# Mutating a minibinder against a toxin-antitoxin protein

The target is the cytotoxic translational repressor of a toxin-antitoxin stability system from Hyphomicrobiales.

Target sequence: MKPVRYSKTAQKSLSRMQPKRQAGIKAKVDAFARGEKVDLKKLVGSPLVRIRVGDDRIIIDEQTNLVLVIDVGPRGGIYKE

Starting binder: QPPELSEEEEKLEDYINFMRKWARLQEQIEDNGIDESVYKKKAKTKSLKEAKKAYKEARKVFAAAQ

Predicted starting complex, target first:
């Protein structure tokens, strides 16, 4: 399983979510880091993937030895900062 | 490395901020039904430099469609 690191932005977004949503997102990130199949889309022109968890999105930069979570949140809401 | 960000930490934060902007722009392009093919040829991006080139092109395409 690759180690997982959350960006400061992703940590802030998670801290504002209801615990059930937060737990669901973390579980999906861990599944991805274990190599399990998840509902994802590769974002062209970048190393990013976007994973869907219900109405939430997870933006991940999967590096060789690290899963870096760039941001999380509902569609459109990820970028409201 | 006491209270300030190291040069490495600053580079990481800049990288993260760029990647958030890039992910947002791609979602906006999708939401507006704009053809991604104009920048998909950059999809073999392996570096930040190439990702920034693709981002600039996508911004031009999105702006032209407004």
């Amino acid at each position: 399983m690759k180690p997982v690191r959350y960006s400061k932005t992703a940590q802030k977004s998670l801290s504002r979510m209801q615990p059930k949503r937060q737990a669901g997102i973390k579980a999906k990130v861990d599944a991805f880091a274990r190599g399990e199949k998840v509902d994802l889309k590769k974002l062209v022109g970048s190393p990013l993937v976007r994973i869907r968890v219900g109405d939430d999105r997870i933006i991940i930069d999967e590096q060789t030895n690290l899963v870096l979570v760039i941001d999380v949140g509902p569609r459109g809401g990820i970028y409201k900062e | 490395q006491p209270p300030e960000l190291s040069e490495e930490e600053e580079k990481l934060e800049d990288y993260i901020n760029f990647m958030r902007k890039w992910a947002r722009l791609q979602e906006q392009i999708e939401d507006n039904g704009i053809d991604e093919s104009v920048y998909k040829k950059k999809a073999k991006t392996k570096s930040l430099k190439e990702a920034k080139k693709a981002y600039k092109e996508a911004r031009k395409v999105f702006a032209a469609a407004q």

All structures and binding effects here are computed predictions, not measurements.

## 1. I to A at position 29

The binder's I29, in helix 1, makes no lasting target contact. What does alanine do to affinity?

Result: It reduces predicted affinity. The mutant finds no reliable binding position, perhaps because isoleucine supports the binder's own fold.

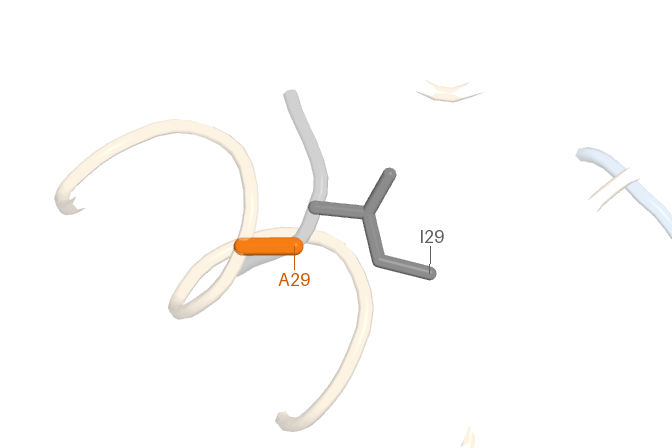
I to A at position 29, old side chain gray and new orange; target residues, blue when drawn, are out of range. Dashes in these pictures mark polar contacts in a single prediction; the discussion ignores those that don't recur across predictions.

## 2. P to E at position 3

The binder's P3 sits in a loop, without steady target contact. Does glutamate make a stronger partner?

Result: No, a predicted equivalent, so the incumbent stays. Glutamate only grazes the target's K8, probably too lightly to matter.

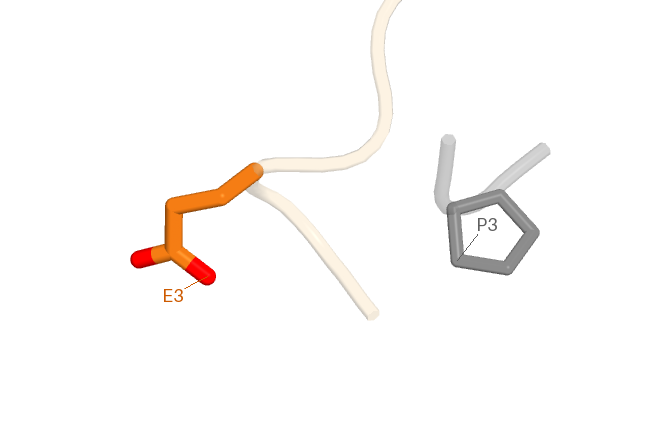
P to E at position 3, old binder overlaid on the new pose, with no target residue nearby.

## 3. Y to F at position 39

The binder's Y39, in helix 2, rests against the target's V44. How does phenylalanine compare?

Result: It closely matches the incumbent's predicted affinity and is not kept. The ring still meets V44, suggesting the hydroxyl is dispensable.

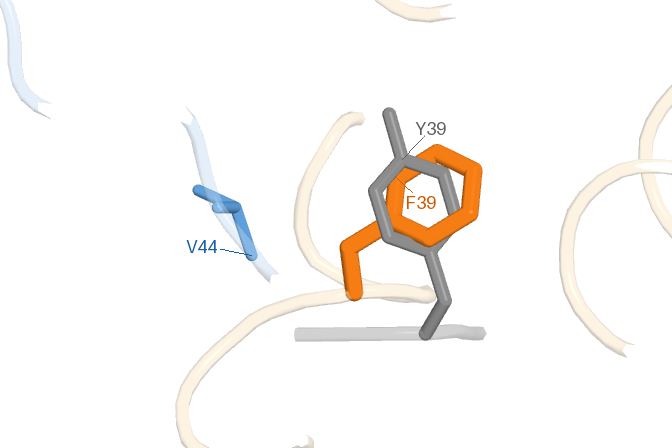
Y to F at position 39, with target V44.

## 4. W to F at position 22, E to L at 36, A to R at 43

The binder's W22 (helix 1) hydrogen-bonds to the backbone of target G45. In helix 2, its E36 salt-bridges target K41 and its A43 touches target V44. What do these mutations do to affinity?

Result: They leave predicted affinity about level and are dropped. F22 meets target S46, while L36 and R43 merely brush the target. New contacts along helix 1 may offset the lost bonds.

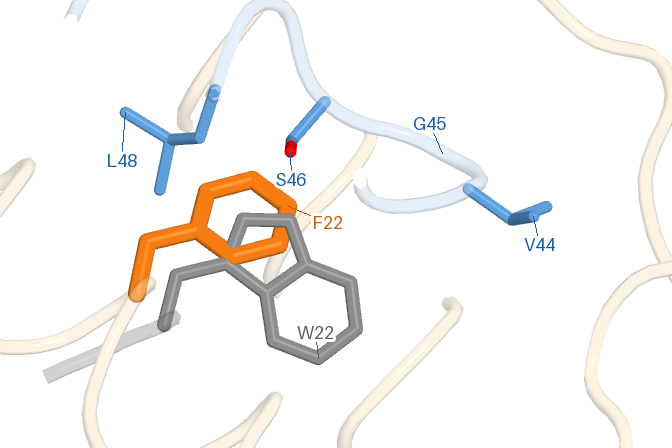
W to F at position 22, with target V44, G45, S46 and L48.

## 5. R to Y at position 24

The binder's R24, in helix 1, leans on target Y79. Does tyrosine make a stronger partner?

Result: No, a comparable one in the prediction, and arginine stays. The ring reaches target G76, I78 and Y79, but wider contact brings no evident gain.

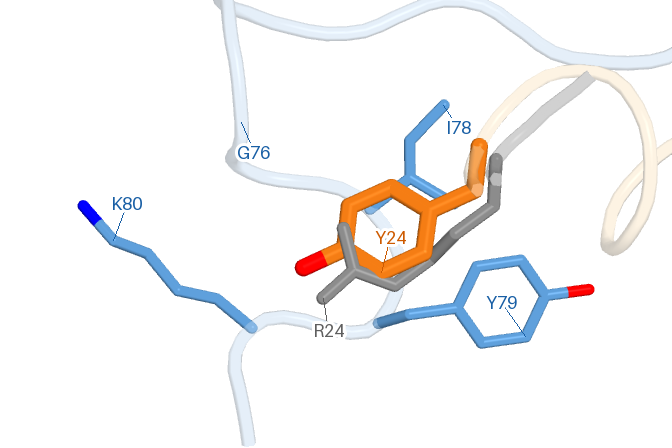
R to Y at position 24, with target G76, I78, Y79 and K80.

## 6. E to Y at position 30

The binder's E30, in helix 1, forms salt bridges with target K41 and R50. How does tyrosine compare?

Result: Its predicted affinity falls far short of the incumbent's. No dependable complex emerges, probably because a bulky neutral ring cannot replace the charge pairing.

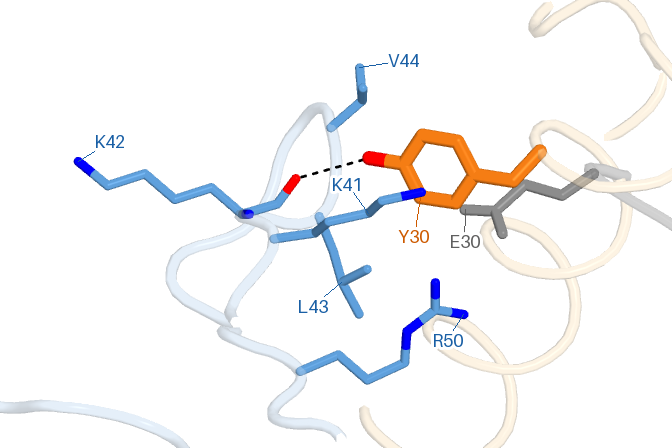
E to Y at position 30, with target K41, L43, V44 and R50.

## 7. I to F at position 16, R to V at 24, K to V at 40

In helix 1, the binder's I16 touches target S7, L68 and I70, and its R24 touches target Y79. Its K40 (helix 2) meets target V44. What happens to affinity?

Result: Predicted affinity drops. The mutant's placement is uncertain, and no single mutation can be blamed.

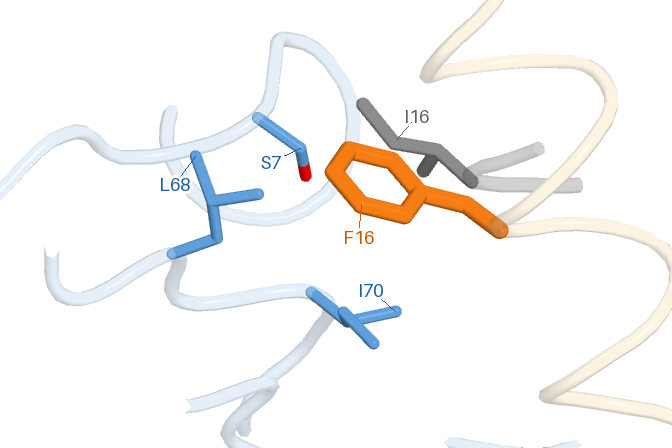
I to F at position 16, with target S7, L68 and I70.

## 8. A to L at position 23

The binder's A23, in helix 1, nestles against target I59 and Y79. Does leucine make a stronger partner?

Result: No, a predicted weaker one. It does not dock convincingly, suggesting too little room for leucine.

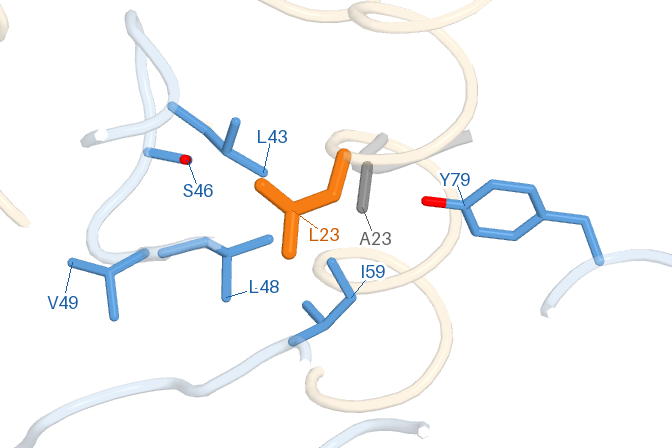
A to L at position 23, overlaid on the earlier pose, with target residues including L48, I59 and Y79.

## 9. E to Q at position 10, E to I at 27, A to M at 51

In helix 1, the binder's E10 has no stable target contact, while its E27 lies against target R75 and Y79. Its A51 (helix 3) skims target G45. How does this mutant compare?

Result: It outperforms the incumbent in predicted affinity and replaces it. I27 presses against target R50 and Y79, M51 covers target G45, S46 and P47, and Q10 remains uninvolved. The binder's R24 also gains a salt bridge to target D71. Added nonpolar packing plausibly helps, though the mutations' effects cannot be separated.

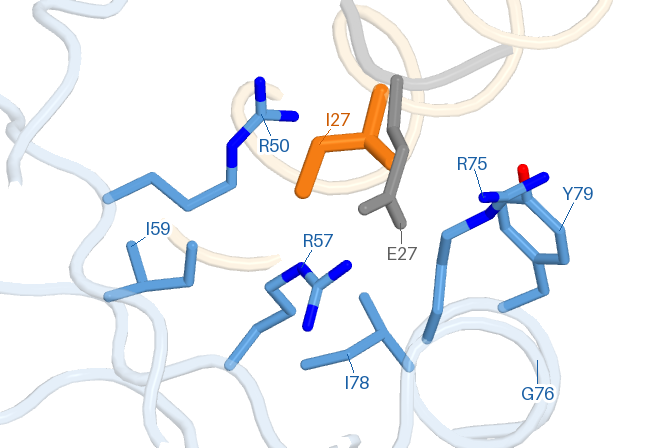
E to I at position 27, with target residues including R50, R57, I59 and Y79.

## 10. E to Y at position 30, in the new incumbent

The binder's E30 still pairs with target K41 and R50. What does tyrosine do to affinity here?

Result: It sharply reduces predicted affinity. Again no trustworthy pose appears, consistent with a need for negative charge.

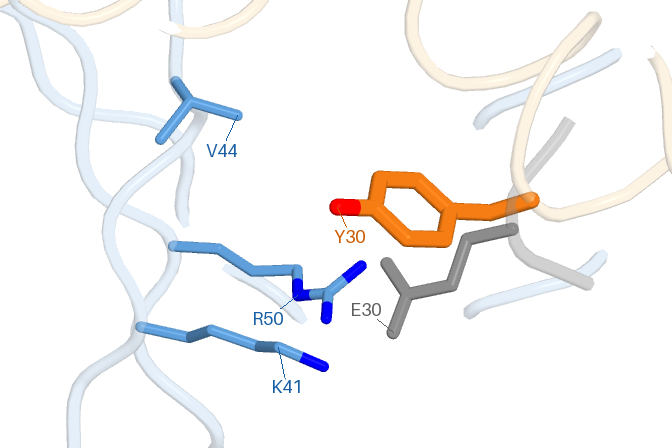
E to Y at position 30, overlaid on the earlier pose, with target K41, V44 and R50.

## 11. M to Y at position 19

The binder's M19, in helix 1, contacts target P47, L48 and I70. Does tyrosine make a stronger partner?

Result: No, a weaker one, as modelled. Tyrosine trades target I70 for S46, and the binder's Y15 loses its hydrogen bond to target D61. Flexible methionine may fit this nonpolar patch better.

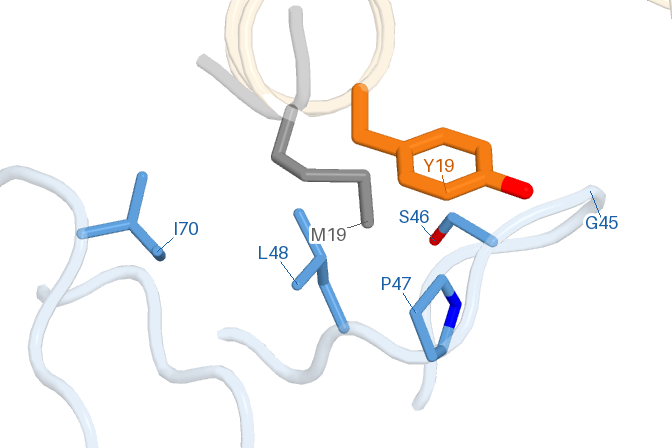
M to Y at position 19, with target S46, P47, L48 and I70.

## 12. I to R at position 16

The binder's I16 sits against target S7, L68 and I70. How does arginine compare?

Result: It beats the incumbent's predicted affinity and is carried forward, although arginine holds no steady target contact. The binder's K21 now touches target E81, and its W22 hydrogen-bonds to the backbone of target V44, while its Y15 releases target D61. The benefit may come from a shift in how the helix sits.

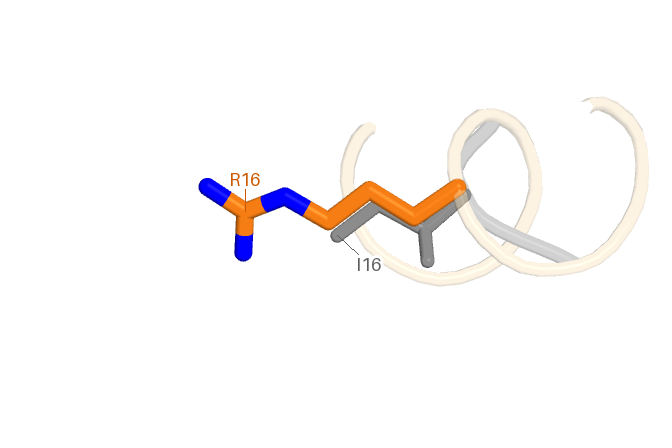
I to R at position 16, old binder overlaid on the new pose, with no target residue nearby.

## 13. E to W at position 30

The binder's E30 now salt-bridges target K41, R50 and R52. What does tryptophan do to affinity?

Result: It greatly lowers predicted affinity. The ring lies against target K41, L43 and R50, but packing apparently cannot make up for the salt bridges.

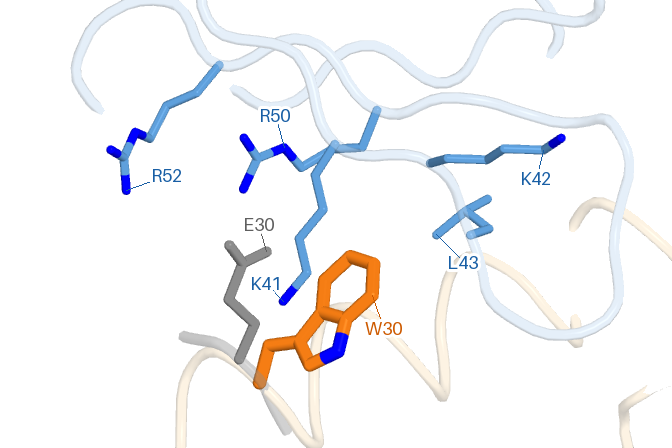
E to W at position 30, with target K41, L43, R50 and R52.

## 14. F to L at position 62

The binder's F62, in helix 3, has no persistent target contact. Does leucine make a stronger partner?

Result: Yes, a predicted stronger one, which becomes the incumbent. Leucine also stays off the interface. The binder's D31 gains a salt bridge to target R75, while its E30 loses the one to target K41. The contacts offer no clear explanation, though the helices may pack differently.

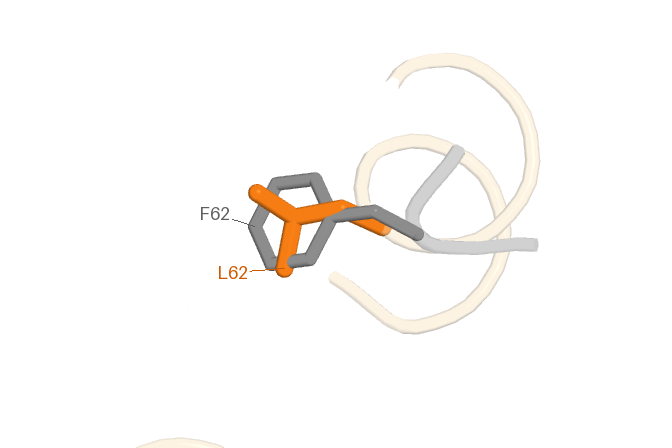
F to L at position 62, with no target residue nearby.

## 15. R to I at position 16

The binder's R16 has no regular partner on the target. How does restoring isoleucine compare?

Result: It falls far below the incumbent in predicted affinity. Isoleucine regains target L68 and I70, and the binder's Y15 returns to target D61, but its W22 loses the bond to target V44. This reversal supports the idea that position 16 influences the helix's seating.

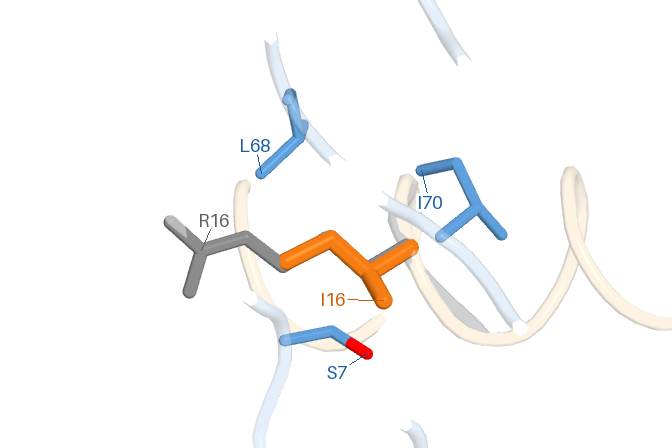
R to I at position 16, old binder overlaid on the new pose, with target S7, L68 and I70.

## 16. K to H at position 21

The binder's K21, in helix 1, only brushes target E81. What does histidine do to affinity?

Result: It cuts predicted affinity steeply. Histidine also just grazes E81, but the binder's R24 loses contacts with target D71, I78 and K80, so the cost may be indirect.

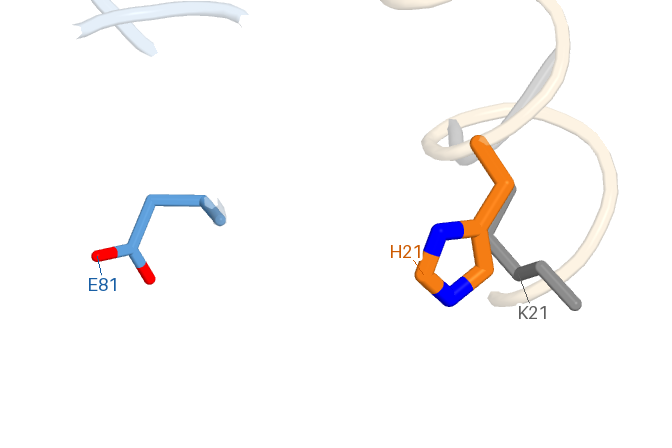
K to H at position 21, with target E81.

## What this target wants

The best design is mutant 14, predicted to bind far better than the start. It carries E to Q at position 10, I to R at 16, E to I at 27, A to M at 51 and F to L at 62.

Its sequence: QPPELSEEEQKLEDYRNFMRKWARLQIQIEDNGIDESVYKKKAKTKSLKEMKKAYKEARKVLAAAQ

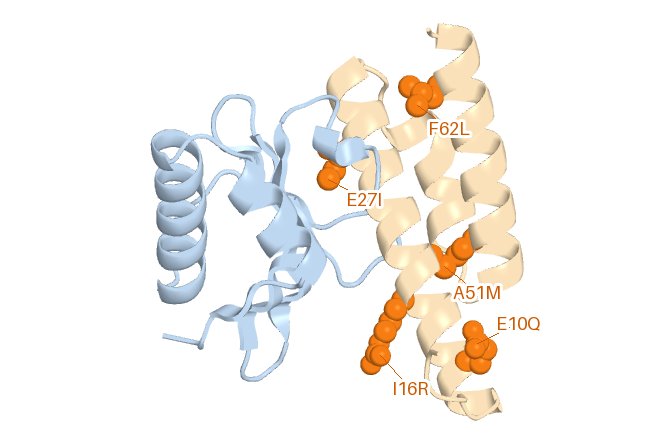
The final complex, target pale blue and binder pale orange, with mutated side chains as orange spheres.

The predictions favor acidic binder residues facing the target's basic ones: above all E30 against R50 and R52, accompanied by D31 against R57 and R75. They favor nonpolar packing from the binder's M19 on target S46 and P47. Its I27 (on target R50, R57 and I59) and M51 (on target G45) fit that pattern, though they were only tested within a group.

The binder's W22 and Q26 hydrogen-bond to the backbone of target V44, and its R24 links target D71 to the target's tail, although positions 22 and 24 tolerate other aromatic residues in the starting design. The predictions also prefer binder R16, K21, I29 and L62, despite little direct contact.

In the binder, they disfavor aromatic rings at 30, tyrosine at 19, leucine at 23, histidine at 21 and alanine at 29, as well as isoleucine at 16, even though it touches more of the target than arginine does.